Interviewer: One glutamate, set in a helix of the target, draws hydrogen bonds from three consecutive backbone positions of our nanobody. The target is a stress-response A/B barrel domain-containing protein from Sordariomycetes.

Target sequence: MSSRLIHRVTMFKVQGADNQAQLLAAYDKLAKEQKRHGKPYIAYLCAGRSNREDPRNKGYTLVAHTKFRTMEDMRFYDNECEAHQELKALVKGLGVEAPLTVYFDGTPIVDLTHA

Starting nanobody, numbered sequentially: QVQLQESGGGLVQAGGSLRLSCAASERIENFKIMGWFRQGPGKEREFAAAIFRRLGLTYYADSVKGRFTISRDNDKNTVYLQMNSLKPDDTAVYYCAANKKVRAFSSEYAPEYDYWGQGTQVTVSS

How do they meet?

Designer: All structures and binding outcomes here are computed, not measured. That glutamate is the target's Glu86, and its partners are Arg53, Arg54 and Leu55 in the binder's CDR2 loop. Every swap is in the binder, and each variant is compared with the parent, the best design so far.

Interviewer: What verdict would you give R53N/R54L/L55G/Y59S?

Designer: Very unfavourable; predicted binding falls sharply. Asparagine lacks the charge for Arg53's salt bridge to the target's Glu82, and glycine removes the Leu55 side chain that rests against Lys29, Glu33 and Ala83. The variant has no reliable placement, so its contacts are unknown.

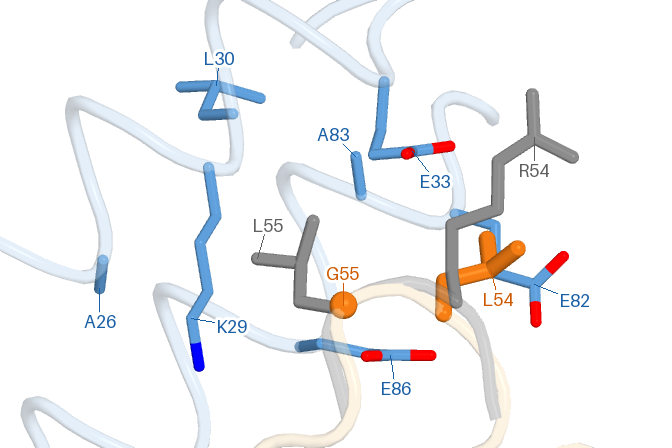
R54L and L55G overlaid on the parent's pose near Glu33, Glu82 and Glu86, with old side chains gray, new ones orange and target residues blue. The close-ups each come from a single predicted structure, whose polar contacts are dashed; some don't hold up in repeat predictions, and the text doesn't count them.

Interviewer: Does K32P/F52M/R53H/F105G favour or disfavour binding?

Designer: It disfavours predicted binding. The parent's Phe52 lies against the target's Glu86 and Ala89, and flexible methionine may cover them less well. Both basic residues touching Glu82 change too, and the pose becomes uncertain.

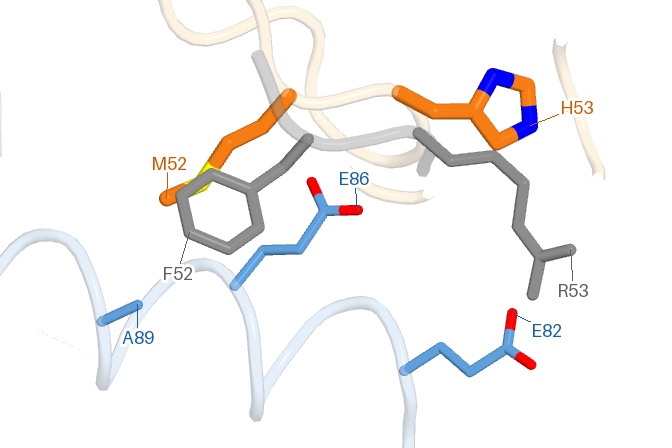
F52M and R53H beside the target's Glu82, Glu86 and Ala89.

Interviewer: Does K32R/F52Y/R53F/G56N weaken or strengthen binding?

Designer: It weakens it greatly in the prediction, leaving no settled pose. The binder's Gly56 only grazes Glu86, but glycine permits backbone turns that other residues strain to make, so the loop's shape may suffer.

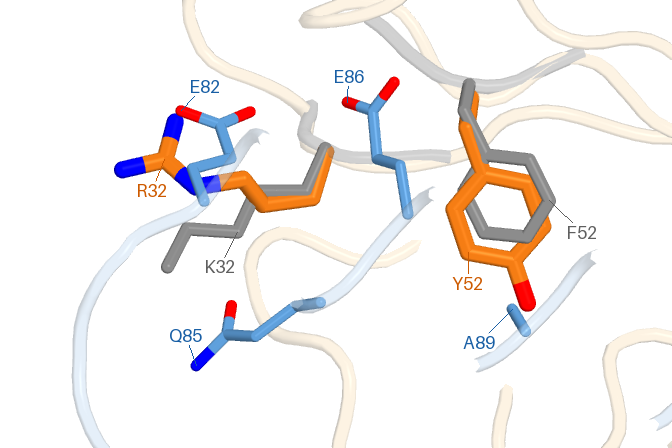
K32R and F52Y on the parent's pose, near the target's Glu82, Glu86 and Ala89.

Interviewer: What's the likely effect of R53I/L55Q/G56N/F105V?

Designer: A large predicted loss. Polar glutamine replaces Leu55, whose greasy side chain plausibly suits Ala83 and the carbon stems of the target's Lys29 and Glu33. With four swaps and no dependable pose, that remains an inference.

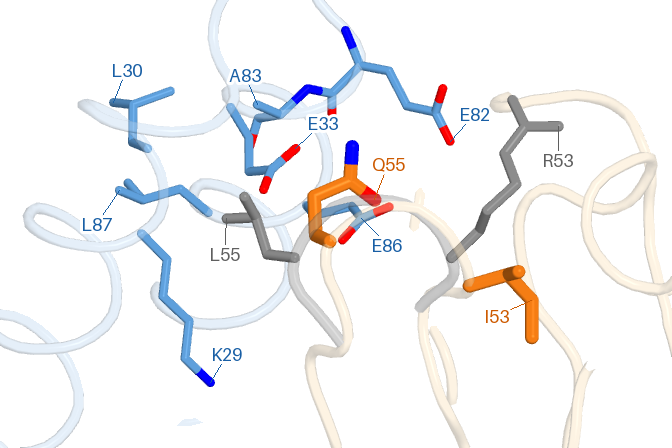
L55Q and R53I on the parent's pose, near the target's Lys29, Glu33 and Glu86.

Interviewer: Your verdict on K32Y/L55A/Y109L/A110R?

Designer: Very unfavourable; modelled binding drops steeply and the placement is unclear. Binder positions 109 and 110 have no stable target contact, so suspicion falls on shortening Leu55 or replacing Lys32 beside Glu82.

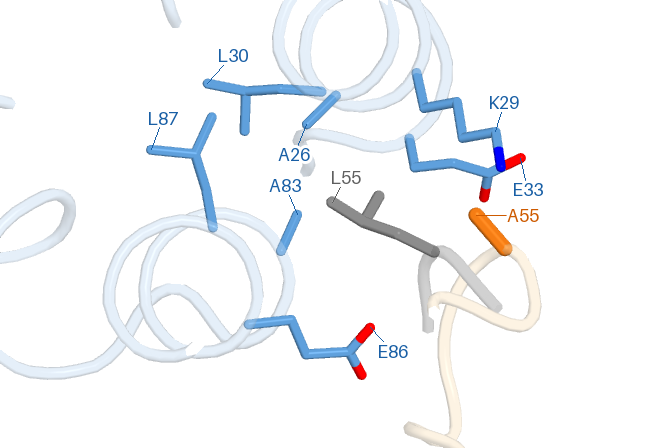
L55A on the parent's pose, near the target's Lys29, Glu33 and Ala83.

Interviewer: Comment on whether R54L/L55N/L57N/Y59H favours binding.

Designer: It disfavours it, by prediction, with no trustworthy pose. The parent's Leu57 sits against the target's Ala26, Lys29 and Leu90. Turning both leucines into asparagine probably puts polar amides where hydrocarbon fits better.

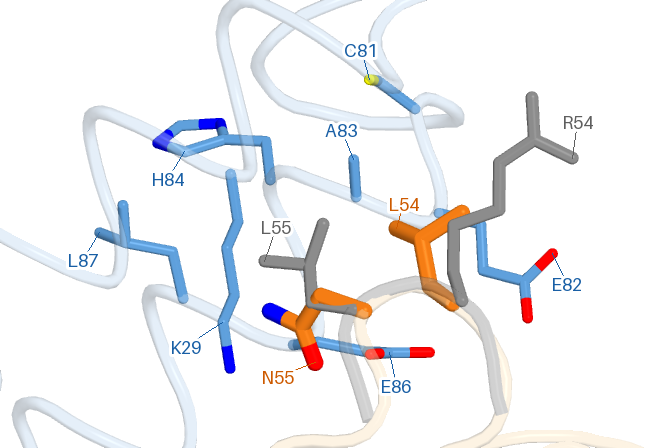
L55N and R54L on the parent's pose, near the target's Lys29, Ala83 and Glu86.

Interviewer: Weaker or stronger with F52L/R53S/R54N/L55F?

Designer: Weaker, as computed. All four residues touch Glu86 in the parent. Positions 52 and 55 stay hydrophobic, so shape may matter as well as greasiness, but both arginines also go and the pose is unresolved.

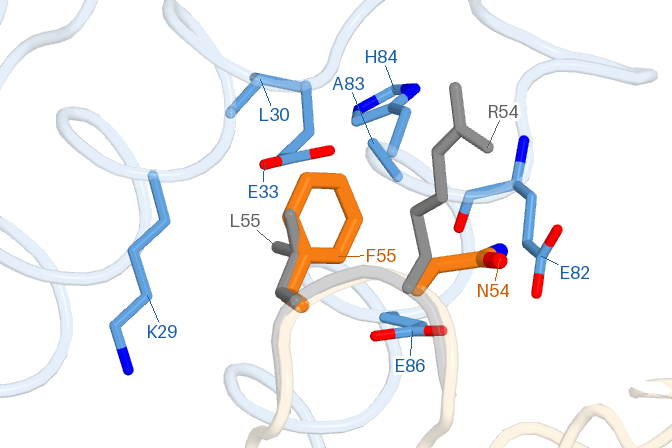
L55F and R54N on the parent's pose, near the target's Glu33, Glu82 and Glu86.

Interviewer: What would you expect from F52I/R53G/L57R/F105W?

Designer: A heavy loss in predicted binding. Arginine at 57 would bring charge beside the target's Leu90 and Lys29, while tryptophan enlarges a ring that touches Lys92. Without a credible pose, I can't apportion blame.

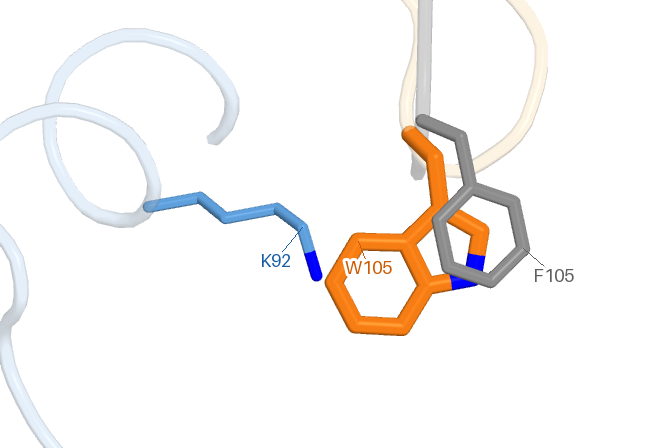
F105W on the parent's pose, beside the target's Lys92.

Interviewer: How would you judge R54K/L55P/G56A/F105L?

Designer: Very unfavourable; expected binding goes far down, and no pose is secure. Proline has no backbone NH to donate, so it would likely break the hydrogen bond from position 55 to the target's Glu86.

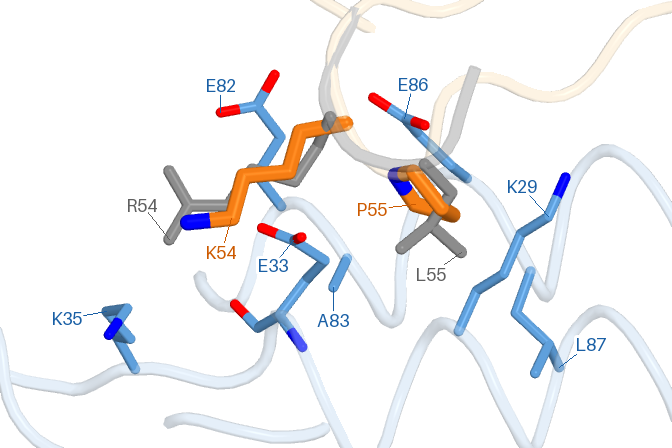
L55P and R54K on the parent's pose, near the target's Glu33, Glu82 and Glu86.

Interviewer: Is binding favoured or disfavoured by F52Y/R54K/L55D/G56R?

Designer: Strongly disfavoured in the prediction. Aspartate at 55 would sit between the target's Glu33 and Glu86, inviting repulsion, although the variant's placement is too uncertain to confirm that. The starting design remains the parent.

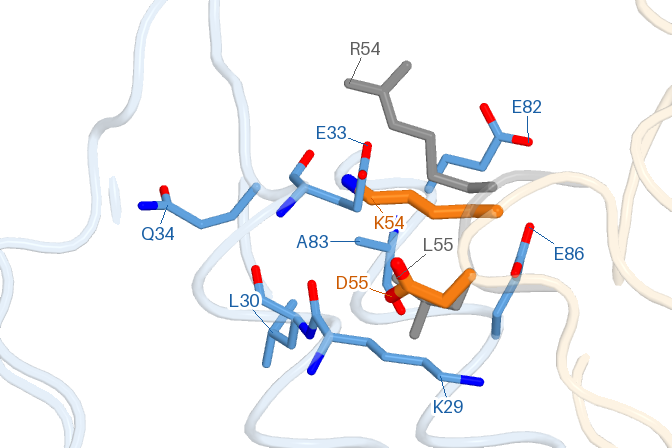
L55D and R54K on the parent's pose, near the target's Lys29, Glu33 and Glu86.

Interviewer: Does R54F/V102T/F105M/A110I weaken or strengthen binding?

Designer: It strengthens predicted binding greatly and becomes the parent. Phe54 gives up arginine's contact with Glu33 but lies against Glu82, Ala83 and Glu86, keeping the backbone bond. In CDR3, Val102 only brushed Gln85, whereas Thr102 settles against Gln85 and Glu86. Neither Met105 nor Ile110 holds a contact, but Ala104 now meets Lys92, and Thr58's backbone bonds to Gln22. Lys32 stops resting on Glu82, and Leu55 on Glu86. The fit may be better overall, though no single swap can take credit.

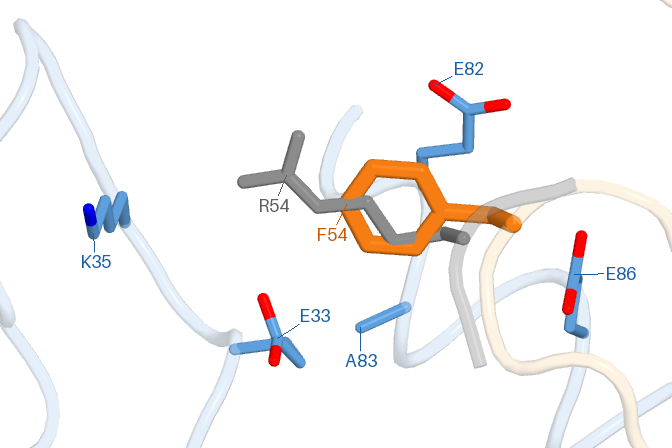
R54F beside the target's Glu33, Glu82, Ala83 and Glu86.

Interviewer: What's the likely effect of F52Y/G56N/T58L/Y59S?

Designer: A large predicted loss. In this parent, Phe52 also reaches the target's Leu90, and Tyr59 covers Leu90 and Gly93. Tyr52 and Ser59 lose those contacts, and CDR3's contacts through Thr102 and Ala104 go too. Leu58 keeps the backbone bond to Gln22, and Asn56 stays marginal. Uncovering Leu90 is a plausible cause.

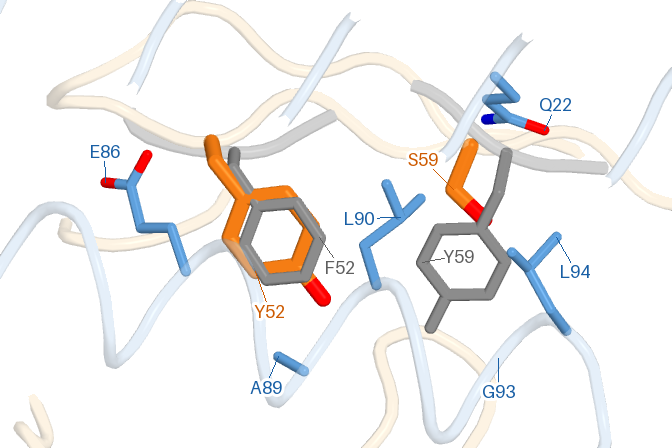
F52Y and Y59S near the target's Ala89, Leu90 and Gly93.

Interviewer: What verdict would you give I33V/R53M/R103Q/Y113V?

Designer: Favourable; predicted binding goes up, and this becomes the parent. Met53 loses the salt bridge to Glu82 but keeps the backbone bond to Glu86, so that bridge appears dispensable here. Leu55 nestles against Glu86 again. Gln103 skims Ala89 as arginine did, and binder positions 33 and 113 stay off the interface. The contacts don't fully explain the gain.

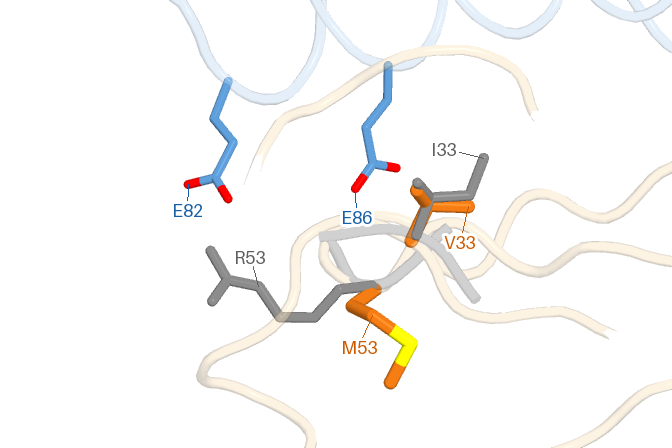
R53M and I33V, shown with the target's Glu82 and Glu86.

Interviewer: Does F54Q/L55A/L57V/Y59F favour or disfavour binding?

Designer: It strongly disfavours modelled binding, with no convincing pose. Losing the Phe54 ring and shortening both leucines probably strips away much of the binder's cover over Ala83, Ala26 and Leu90.

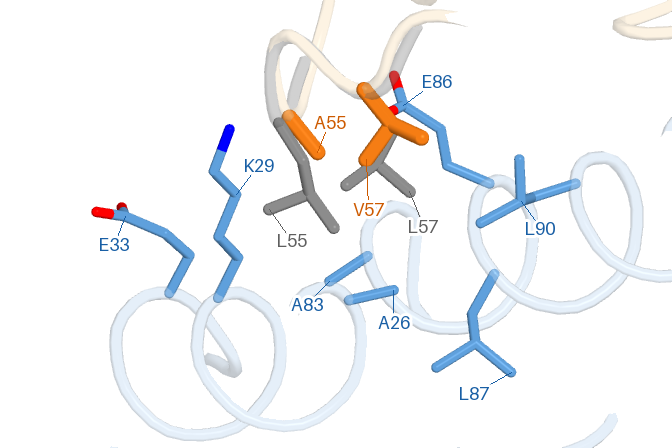
L55A and L57V on the parent's pose, near the target's Ala26, Ala83 and Leu90.

Interviewer: Weaker or stronger with K32R/G56W/L57R/Y59L?

Designer: Much weaker, as predicted. The parent's Lys32 now forms a salt bridge with Glu82, which arginine could in principle keep. A bulky residue at 56 and disrupted packing around the target's Leu90 seem likelier causes, but the pose is indeterminate.

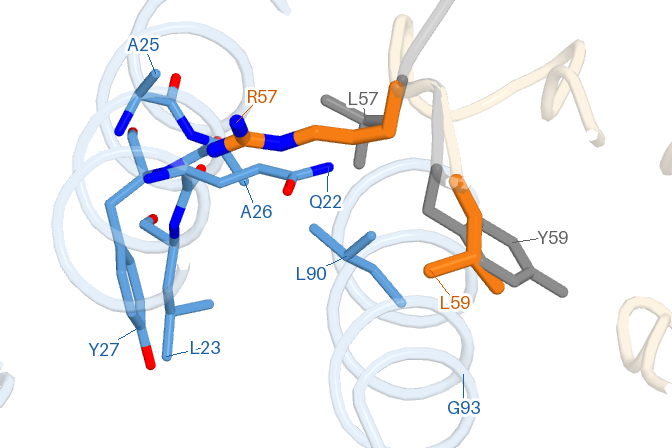
L57R and Y59L on the parent's pose, near the target's Ala26, Leu90 and Gly93.

Interviewer: Which design is best overall?

Designer: The one carrying I33V/R53M/R54F/V102T/R103Q/F105M/A110I/Y113V. It has a confidently modelled interface and far better predicted binding than the start.

Its sequence: QVQLQESGGGLVQAGGSLRLSCAASERIENFKVMGWFRQGPGKEREFAAAIFMFLGLTYYADSVKGRFTISRDNDKNTVYLQMNSLKPDDTAVYYCAANKKTQAMSSEYIPEVDYWGQGTQVTVSS

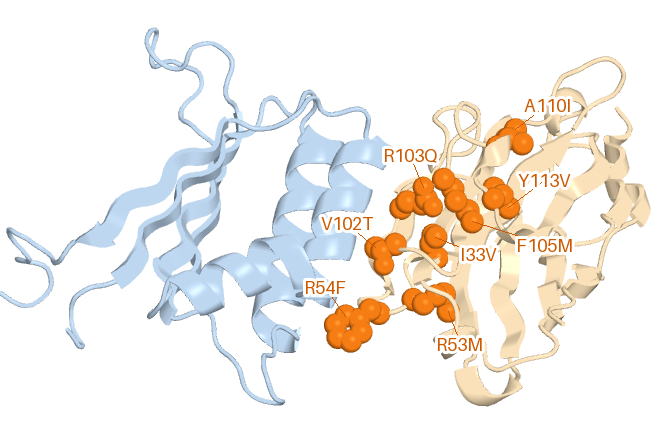
The final complex, with the target pale blue, the binder pale orange and changed side chains as orange spheres.

Interviewer: So what does this target want?

Designer: The predictions favour backbone hydrogen bonds from binder positions 53 to 55 to Glu86, surrounded by hydrophobic side chains. Phe54 and Leu55 cover Ala83, while Phe52, Leu57 and Tyr59 gather around Leu90. At the edges, Lys32 pairs with Glu82, Thr58 bonds to Gln22 and framework Lys65 to Asn19. Small Thr102 and Ala104 meet Gln85 and Lys92.

Despite the nearby glutamates, positions 53 and 54 need no positive charge. The predictions argue against shrinking Leu55 or Leu57, making them polar, putting proline at 55, or replacing Phe52 or Gly56. Every swap comes in a group, so these preferences are inferred rather than isolated.